# Substitutions in an antibody Fv against a nucleotidyltransferase

Target nucleotidyltransferase: MLDYERIFRELNDEGIDYLVIGGLAVNLHGIPRMTYDLDLMILLEHDMIVRLVGKLGSWGYRPRAPVKPVDLADEKKRQFWINRKNMKAFNFYHDTEPVAEIDLMIDSPIPYRELKPSAVVFMVGDVEVPVISIRDLITLKLSSGRRQDLADVEHLRSLLEG

Starting Fv: VH: QVQLVQSGAEVKKPGSSVKVSCKASGGSVSGLLISWVRQAPGQGLEYLGWIDMEFGVPKYNEKFKGRVTITADKSTSTAYMELSSLRSEDTAVYYCARLEIGDIDYSLPDYWGQGTMVTVSS VL: DVVMTQSPLSLPVTLGQPASISCRSSQSLLDSDGTTYLYWFQQRPGQSPRRLIYKVSNRDSGVPDRFSGSGSGTDFTLKISRVEAEDVGVYYCMQSVEFPLTFGQGTKLEIK

Backbone model:
């Protein structure tokens, strides 16, 4: 099982500018939802990506796509994956352990810099974890339109209404 | 008792655009997706996209990429669909509808507007 | 896109006789939540569509029990046990498992 506290501690220690999204964000906002995968957004800038990829590599994570991890930092390659392969997230899996995968969103309808100021900080153990706001999470899920995302919106909306 | 009331019929020239309105009244429609569907004469139903009325977030069928714009005015409970660069094959009745597509244990009835005929001719 | 194929496209029926409409999808409509997102709509002449059946087999309120839906995976059927004059119209299947929502071509039911 992926140790979230350790992951977030090391991301914070490395100075990685990130935001927790997806199913874990739904769960942290108080909606029961089984998820094992970790969905993240980061500031998609070269140095930030290189630091994240280096950290993931030190944990034994590898890209599922048949590319080098550092290729994620190449804007031209990212645009190719987005435009030609319809890739929304770049997946990392652990090559030797049956642990949760990590998805990094690369094609977001809302820029990271617009999401981060509204982030809600949760404590995971003694680690501060920045999590996407309920309203922004709803917007992302509505933009996706996938069945599970629309189901999550129904529950998230109830938290805003009481 | 929700009602969806659409704007009236329109006759347009090729290359122009049309904007159809859909006003929700007679009950609560908060948190609902409003869908747009069209039907060419003698033909079937074709889905254009939806919008969430509260958050104003649309989603479009890629078939209409760049030509369809769906918006919402929350203060008047009105959705709008605009289709640009009109062609003769865009001649159709355009419906707005509240279609239950969420993950709800019980189903709410669907609601359809009366339809808006858009005729594209020279 | 998920392609929905109906047969027959034209269905003349004698009053009081049964009718059956087939709908086939290009992929399974069973979602990971265990629900199959298949719907049936009726459009009477000159009217907007209305939903008859949701999630394969559940009748909407006010829909007569002579209408029934069945099927799984990619193959679905709408049955009318005894056709009445008010049943004239066009019937559509629709899927909502994947965006965009897609409809079958429609089946025109007529009294012969």
């Amino acid at each position: 099982m992926l140790d979230y506290e350790r992951i977030f501690r090391e991301l914070n220690d490395e100075g990685i500018d990130y935001l927790v999204i997806g199913g874990l964000a739904v769960n942290l906002h108080g909606i029961p939802r089984m998820t094992y995968d970790l969905d993240l957004m980061i500031l998609l800038e070269h140095d930030m990506i290189v630091r994240l990829v280096g950290k993931l590599g030190s944990w034994g994570y590898r890209p599922r796509a048949p590319v080098k991890p550092v290729d994620l930092a190449d804007e031209k390659k990212r645009q190719f994956w987005i435009n030609r392969k319809n890739m929304k997230a770049f997946n990392f899996y652990h090559d030797t352990e049956p642990v949760a995968e990590i998805d990094l969103m690369i094609d977001s309808p809302i820029p990271y810099r617009e999401l981060k100021p509204s982030a809600v900080v949760f404590m995971v153990g003694d680690v501060e974890v920045p999590v996407i706001s309920i309203r922004d999470l709803i917007t992302l899920k509505l933009s996706s339109g996938r069945r599970q995302d629309l189901a999550d919106v129904e529950h998230l909306r109830s938290l805003l209404e009481g | 008792q929700v009602q969806l009331v659409q704007s009236g019929a329109e006759v347009k020239k090729p290359g122009s655009s049309v904007k159809v309105s859909c006003k929700a009244s007679g009950g609560s429609v908060s948190g609902l997706l409003i869908s747009w569907v069209r039907q060419a004469p003698g033909q079937g139903l074709e889905y254009l996209g939806w919008i969430d009325m509260e958050f104003g977030v649309p989603k479009y069928n890629e078939k209409f990429k760049g030509r369809v714009t769906i918006t919402a005015d929350k203060s008047t409970s009105t959705a709008y669909m605009e289709l640009s660069s009109l062609r003769s094959e865009d001649t159709a009745v355009y419906y707005c509808a509240r279609l239950e597509i969420g993950d709800i244990d019980y189903s709410l009835p669907d609601y359809w507007g009366q339809g808006t005929m858009v005729t594209v001719s020279s | 896109d998920v392609v929905m194929t109906q047969s027959p496209l034209s269905l003349p029926v004698t009053l009081g006789q049964p009718a059956s409409i087939s709908c086939r999808s290009s992929q399974s409509l069973l979602d990971s939540d265990g629900t199959t997102y298949l719907y049936w709509f009726q459009q009477r002449p000159g009217q907007s569509p209305r939903r008859l059946i949701y999630k394969v087999s559940n009748r909407d309120s006010g829909v007569p029990d002579r209408f029934s839906g069945s099927g799984s995976g990619t193959d679905f059927t709408l049955k009318i046990s005894r056709v009445e004059a008010e049943d004239v119209g066009v019937y559509y299947c629709m899927q909502s498992v994947e965006f965009p929502l897609t409809f079958g071509q429609g089946t025109k039911l007529e009294i012969k």

Antibody residues carry HC (heavy chain) or LC (light chain), and unprefixed residues belong to the target. Numbering is sequential along each chain. All structures and binding outcomes here are computed predictions, not measurements.

The site is mostly helical. CDR-H2 covers a nonpolar patch around I138 and L142 and forms salt bridges with R157. HC W50 lies against G145 and L150, CDR-H3 reaches A151 and E154, and the light chain gathers around R147. Each variant is compared with its parent, the best design so far.

## Variant 1

HC G31L, HC I101L, HC I104F and LC Y37F go in together. In the parent, HC G31 grazes R157, the HC I101 backbone hydrogen-bonds to R147, HC I104 rests on E154, and LC Y37 lies against R147.

The variant scores far below the parent. It has no reliable pose, so the loss cannot be traced to a particular substitution.

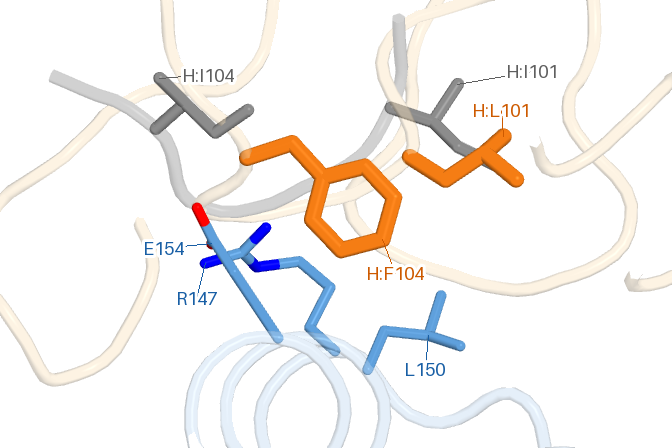
HC I101L and HC I104F near R147, L150 and E154, with old side chains gray, new ones orange and target residues blue. Each close-up shows one of several predicted models, with close polar atoms joined by dashes; the text counts only contacts that most of the models share.

## Variant 2

This combines HC D52Y, HC F55I, HC I104Y and LC S96Q. HC D52 touches L142 and pairs with R157, while HC F55 covers R135, I138 and L142. HC I104 meets E154, and LC S96 hydrogen-bonds to R147.

Predicted affinity falls sharply, and the binding geometry is uncertain. Removing both a salt-bridging carboxylate and an aromatic ring from CDR-H2 is a plausible cause.

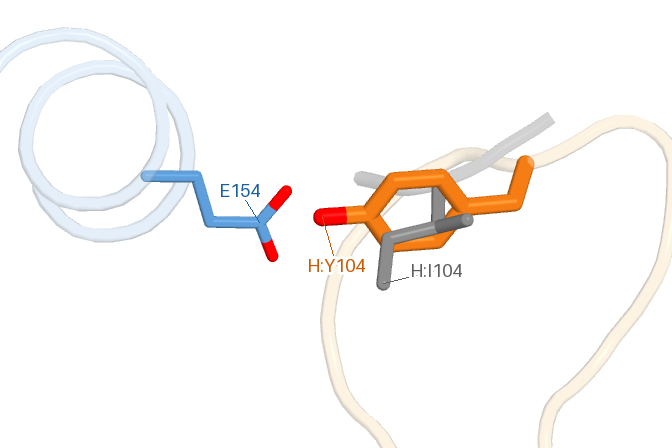
HC I104Y beside E154, with the variant overlaid on the parent's pose.

## Variant 3

HC G31Y and HC G102E add side chains to glycines that just brush R157 and R147, respectively.

The pair is predicted to weaken binding greatly, and no dependable pose emerges. Glutamate near arginine looks attractive, but glycine permits tight spacing and unusual backbone angles that either loop may need.

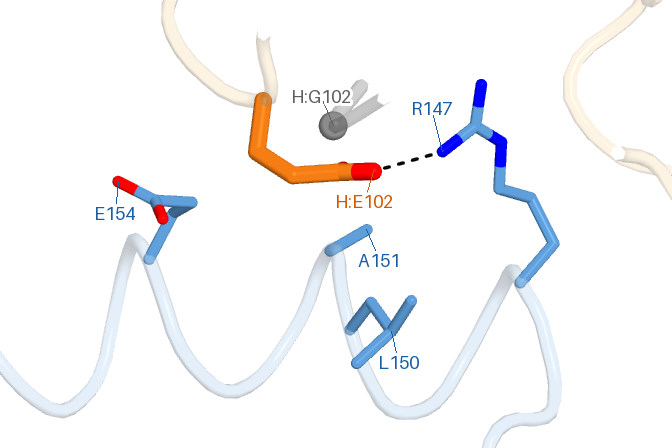
HC G102E with R147, L150, A151 and E154.

## Variant 4

The substitutions are HC D52F, HC V57Y, HC K59T and HC I104F. HC D52 contacts L142 and R157, and HC V57 sits on T139 and L142. HC K59 hydrogen-bonds to the backbone of S143 and S144, while HC I104 touches E154.

This set scores far below the parent and cannot be placed with confidence. As in variant 2, an aromatic replaces an acidic partner of R157, which may contribute.

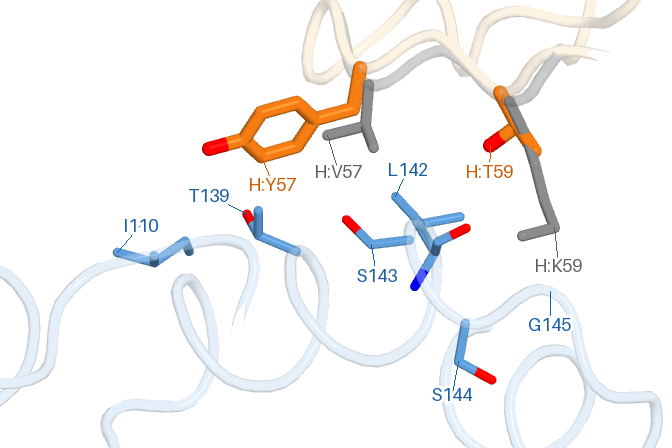
HC V57Y and HC K59T overlaid on the parent's pose, near T139, L142, S143, S144 and G145.

## Variant 5

HC D103E lengthens an acid that rests on A151, and LC Y37E replaces the ring lying against R147.

Together they are predicted to diminish binding severely. There is no trustworthy pose to inspect, but R147 may benefit more from a flat ring at LC position 37 than from an opposite charge.

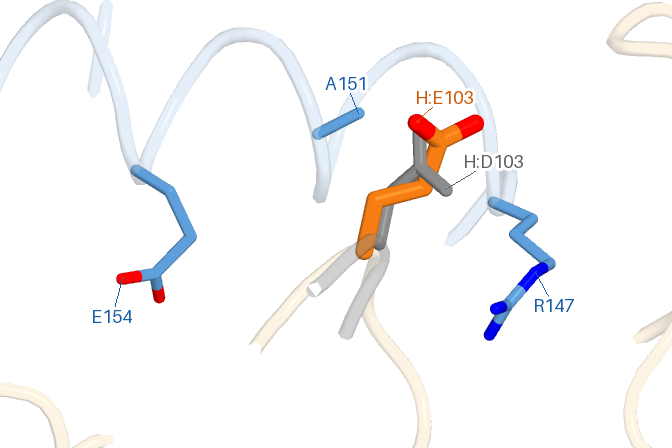
HC D103E with R147, A151 and E154.

## Variant 6

HC I104T shrinks the side chain touching E154. LC S96G removes a serine that hydrogen-bonds to R147 through both backbone and side chain.

Predicted affinity falls, and the pose is unresolved. Less nonpolar surface on CDR-H3 or a floppier CDR-L3 could be responsible.

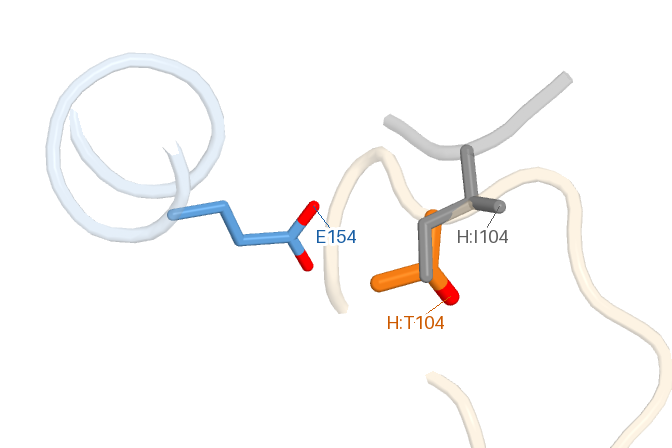
HC I104T next to E154.

## Variant 7

HC G31E puts an acid where glycine skims R157, while HC W50I replaces the indole against G145 and L150.

The variant scores far below the parent, with no convincing placement. Isoleucine probably cannot span the surface that tryptophan covers, although the glycine substitution may also cost something.

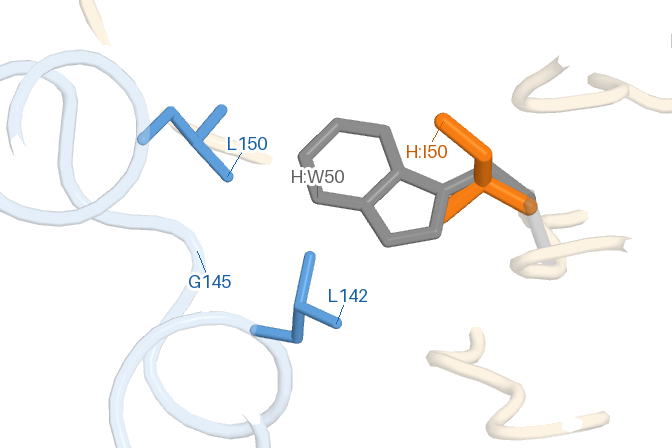
HC W50I overlaid on the parent's pose, with L142, G145 and L150.

## Variant 8

HC G31Q changes the same glycine near R157, and LC D31I replaces an aspartate that leans on R147.

These are predicted to weaken binding. The new contacts are uncertain, but losing an acid beside arginine and losing the glycine are both reasonable suspects.

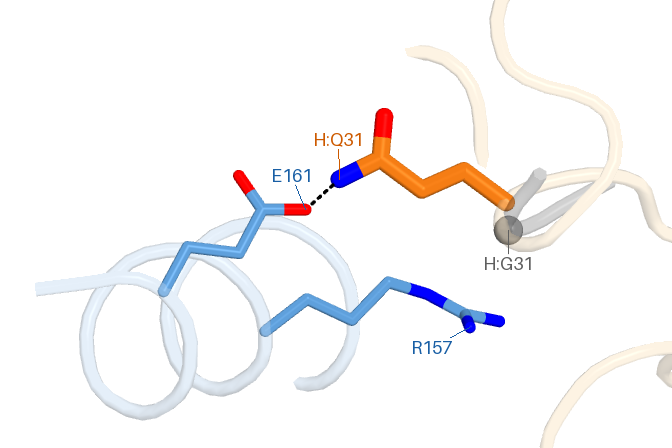
HC G31Q near R157 and E161.

## Variant 9

HC F55V trims the side chain covering R135, I138 and L142. LC Y37R exchanges the tyrosine against R147 for arginine.

Predicted affinity falls steeply, leaving no credible pose. Valine likely covers less of the nonpolar patch, and the added positive charge may repel R147.

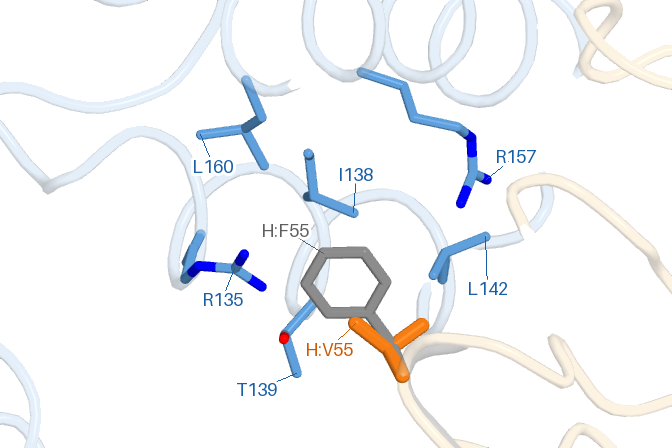
HC F55V overlaid on the parent's pose, with neighbors including R135, I138 and L142.

## Variant 10

The parent, still the starting Fv, receives HC L33Y and HC I104F. HC L33 only just reaches L142, and HC I104 rests on E154.

The pair is predicted to strengthen binding, and this variant becomes the parent. HC Y33 sits against L142 and hydrogen-bonds to E154 and R157, while HC F104 meets R147 and A151. Nearby, HC I101 trades its backbone bond to R147 for contact with L150, and HC D103 leaves A151. R147 gains packing from HC Y106 and a salt bridge from LC D31.

Tyrosine seems well suited to this spot, offering a ring to leucine and a hydroxyl to the charged residues beside it. Neither substitution is tested alone, however. HC I104F also appears in variants 1 and 4, so a poor combination need not condemn each of its parts.

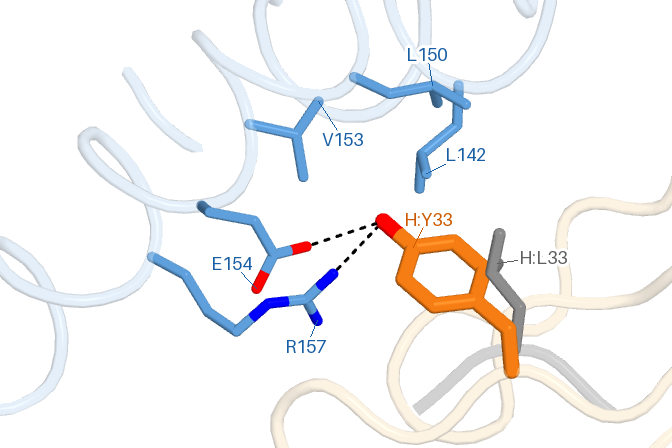
HC L33Y among L142, L150, V153, E154 and R157.

## Variant 11

Next come HC S30I, HC K59N, HC L108K and LC V97E. In the current parent, HC S30 hydrogen-bonds to E161, and HC K59 bonds to the S144 backbone and touches G145. HC L108 has no persistent target contact, and LC V97 grazes R147.

Predicted affinity rises, and all four are carried forward. LC E97 forms a salt bridge with R147, and HC N59 hydrogen-bonds to the L142 backbone. HC I30 only brushes R157 and E161, while HC K108 makes no lasting contact. HC F104 picks up L150 and E154 as HC Y106 leaves R147.

The new charge pair is the most obvious explanation, but the shifted backbone bond or CDR-H3 packing could also matter.

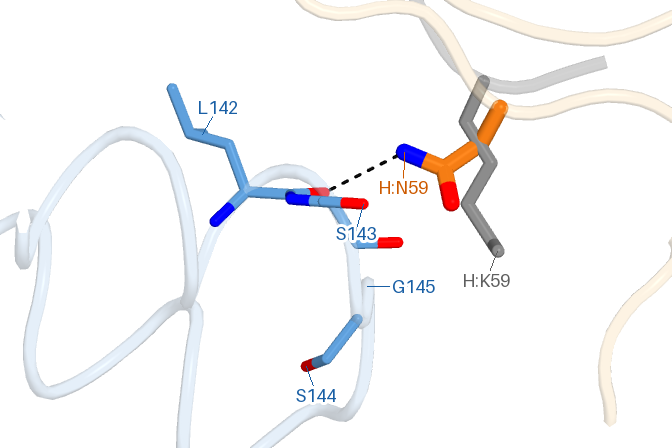
HC K59N beside L142, S143, S144 and G145.

## Variant 12

This variant carries HC Y33F, HC E54Q, HC N59D and HC I101R. HC Y33 touches L142 and hydrogen-bonds to R157, which also pairs with HC E54. HC N59 bonds to the L142 backbone, and HC I101 now only skims L150.

It scores far below the parent and lacks a reliable pose. Chemistry suggests several causes: R157 loses a hydroxyl and a negative charge, aspartate cannot donate a hydrogen bond as asparagine does, and arginine enters an already arginine-rich site.

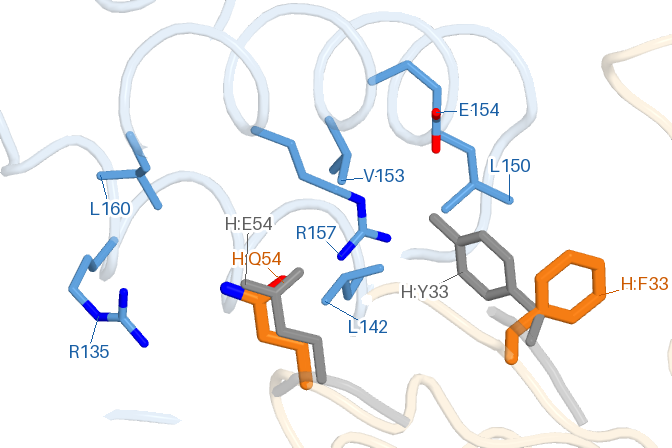
HC Y33F and HC E54Q overlaid on the parent's pose, with neighbors including L142, E154 and R157.

## Variant 13

HC G31Y, HC F55Q, HC F104V and LC S96W are combined. HC G31 grazes R157, and HC F55 covers R135, I138 and L142. HC F104 lies across L150, A151 and E154, and the LC S96 backbone bonds to R147.

The set is predicted to diminish binding greatly. The Fv adopts a different pose, with LC W96 contacting P66 and K68 and none of the new HC residues steadily engaged. Removing both phenylalanines may leave too little packing at the original site.

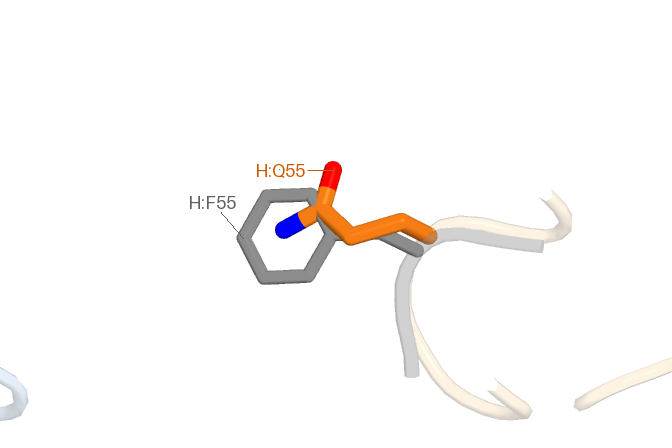
HC F55Q with the parent overlaid on the variant's pose and no target residue near enough to draw.

## Variant 14

HC G31Q alters the glycine at the edge of R157, and HC F104W enlarges the ring on L150, A151 and E154.

The variant is predicted to bind more weakly. HC Q31 finds no stable partner, HC W104 keeps only E154, and HC W50 loses G145. The indole may fit less well than a phenyl ring, though its effect is not isolated.

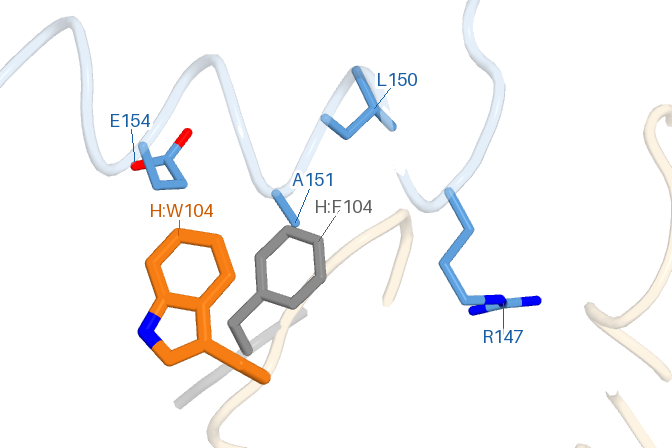
HC F104W with R147, L150, A151 and E154.

## Variant 15

HC V57T introduces a hydroxyl where valine meets L142 and S143. HC F104D puts an acid in place of the ring on L150, A151 and E154.

Predicted affinity falls a long way. HC T57 retains L142 alone, and HC D104 disengages. HC W50 loses G145 and LC D31 loses its salt bridge, although hydrogen bonds appear from HC N59 to the S143 backbone and from LC S96 to R147. Lost ring packing and repulsion from E154 are likely contributors.

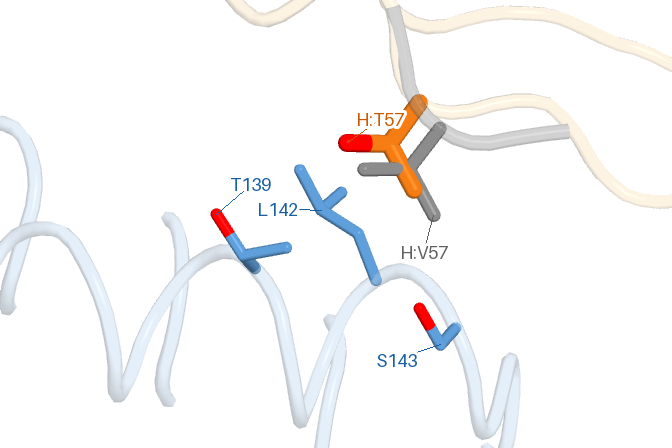
HC V57T near T139, L142 and S143.

## Variant 16

HC V57I extends the valine on L142 and S143, and LC Y37L replaces the tyrosine against R147.

The pair scores far below the parent. HC I57 adds contact with T139 and LC L37 still touches R147, but the LC S96 backbone bond to R147 disappears. These modest changes hardly explain so large a drop. Possibly the tyrosine holds R147 in position for its other partners.

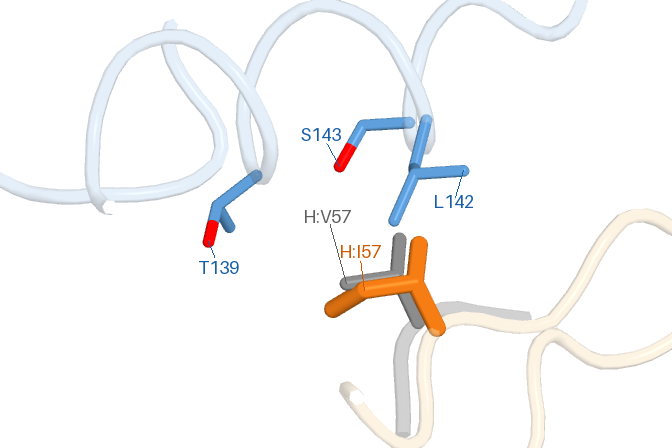
HC V57I near T139, L142 and S143.

## The best design and what the target wants

Variant 11 is the best overall: VH: QVQLVQSGAEVKKPGSSVKVSCKASGGSVIGLYISWVRQAPGQGLEYLGWIDMEFGVPNYNEKFKGRVTITADKSTSTAYMELSSLRSEDTAVYYCARLEIGDFDYSKPDYWGQGTMVTVSS VL: DVVMTQSPLSLPVTLGQPASISCRSSQSLLDSDGTTYLYWFQQRPGQSPRRLIYKVSNRDSGVPDRFSGSGSGTDFTLKISRVEAEDVGVYYCMQSEEFPLTFGQGTKLEIK

It carries HC S30I, HC L33Y, HC K59N, HC I104F, HC L108K and LC V97E. It is predicted to bind far more tightly than the starting Fv, with moderate confidence in the modelled interface.

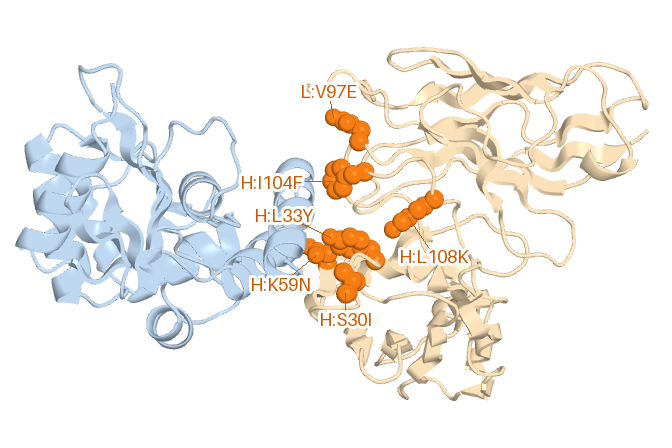
The final complex, with the target pale blue, the Fv pale orange and side chains that differ from the start as orange spheres.

Every variant changes several residues, so preferences at single positions remain inferences. The predictions favor surrounding the target's key arginines with acids and hydrogen-bond partners. R157 takes HC D52, HC E54 and the HC Y33 hydroxyl. R147 takes LC D31, LC E97 and the LC S96 backbone, with the LC Y37 ring alongside.

They also favor aromatic cover on the nonpolar surfaces: HC F55 over I138 and L142, HC W50 over G145 and L150, and HC F104 over L150 and A151. A compact nonpolar HC V57 and the amide of HC N59 complete the edge near L142.

The changes to avoid, on these predictions, are removing those acids, swapping the rings for aliphatic or polar side chains, and perhaps enlarging HC F104. Every variant that replaces HC G31, HC V57, LC Y37 or LC S96 scores below its parent, so those residues are best kept.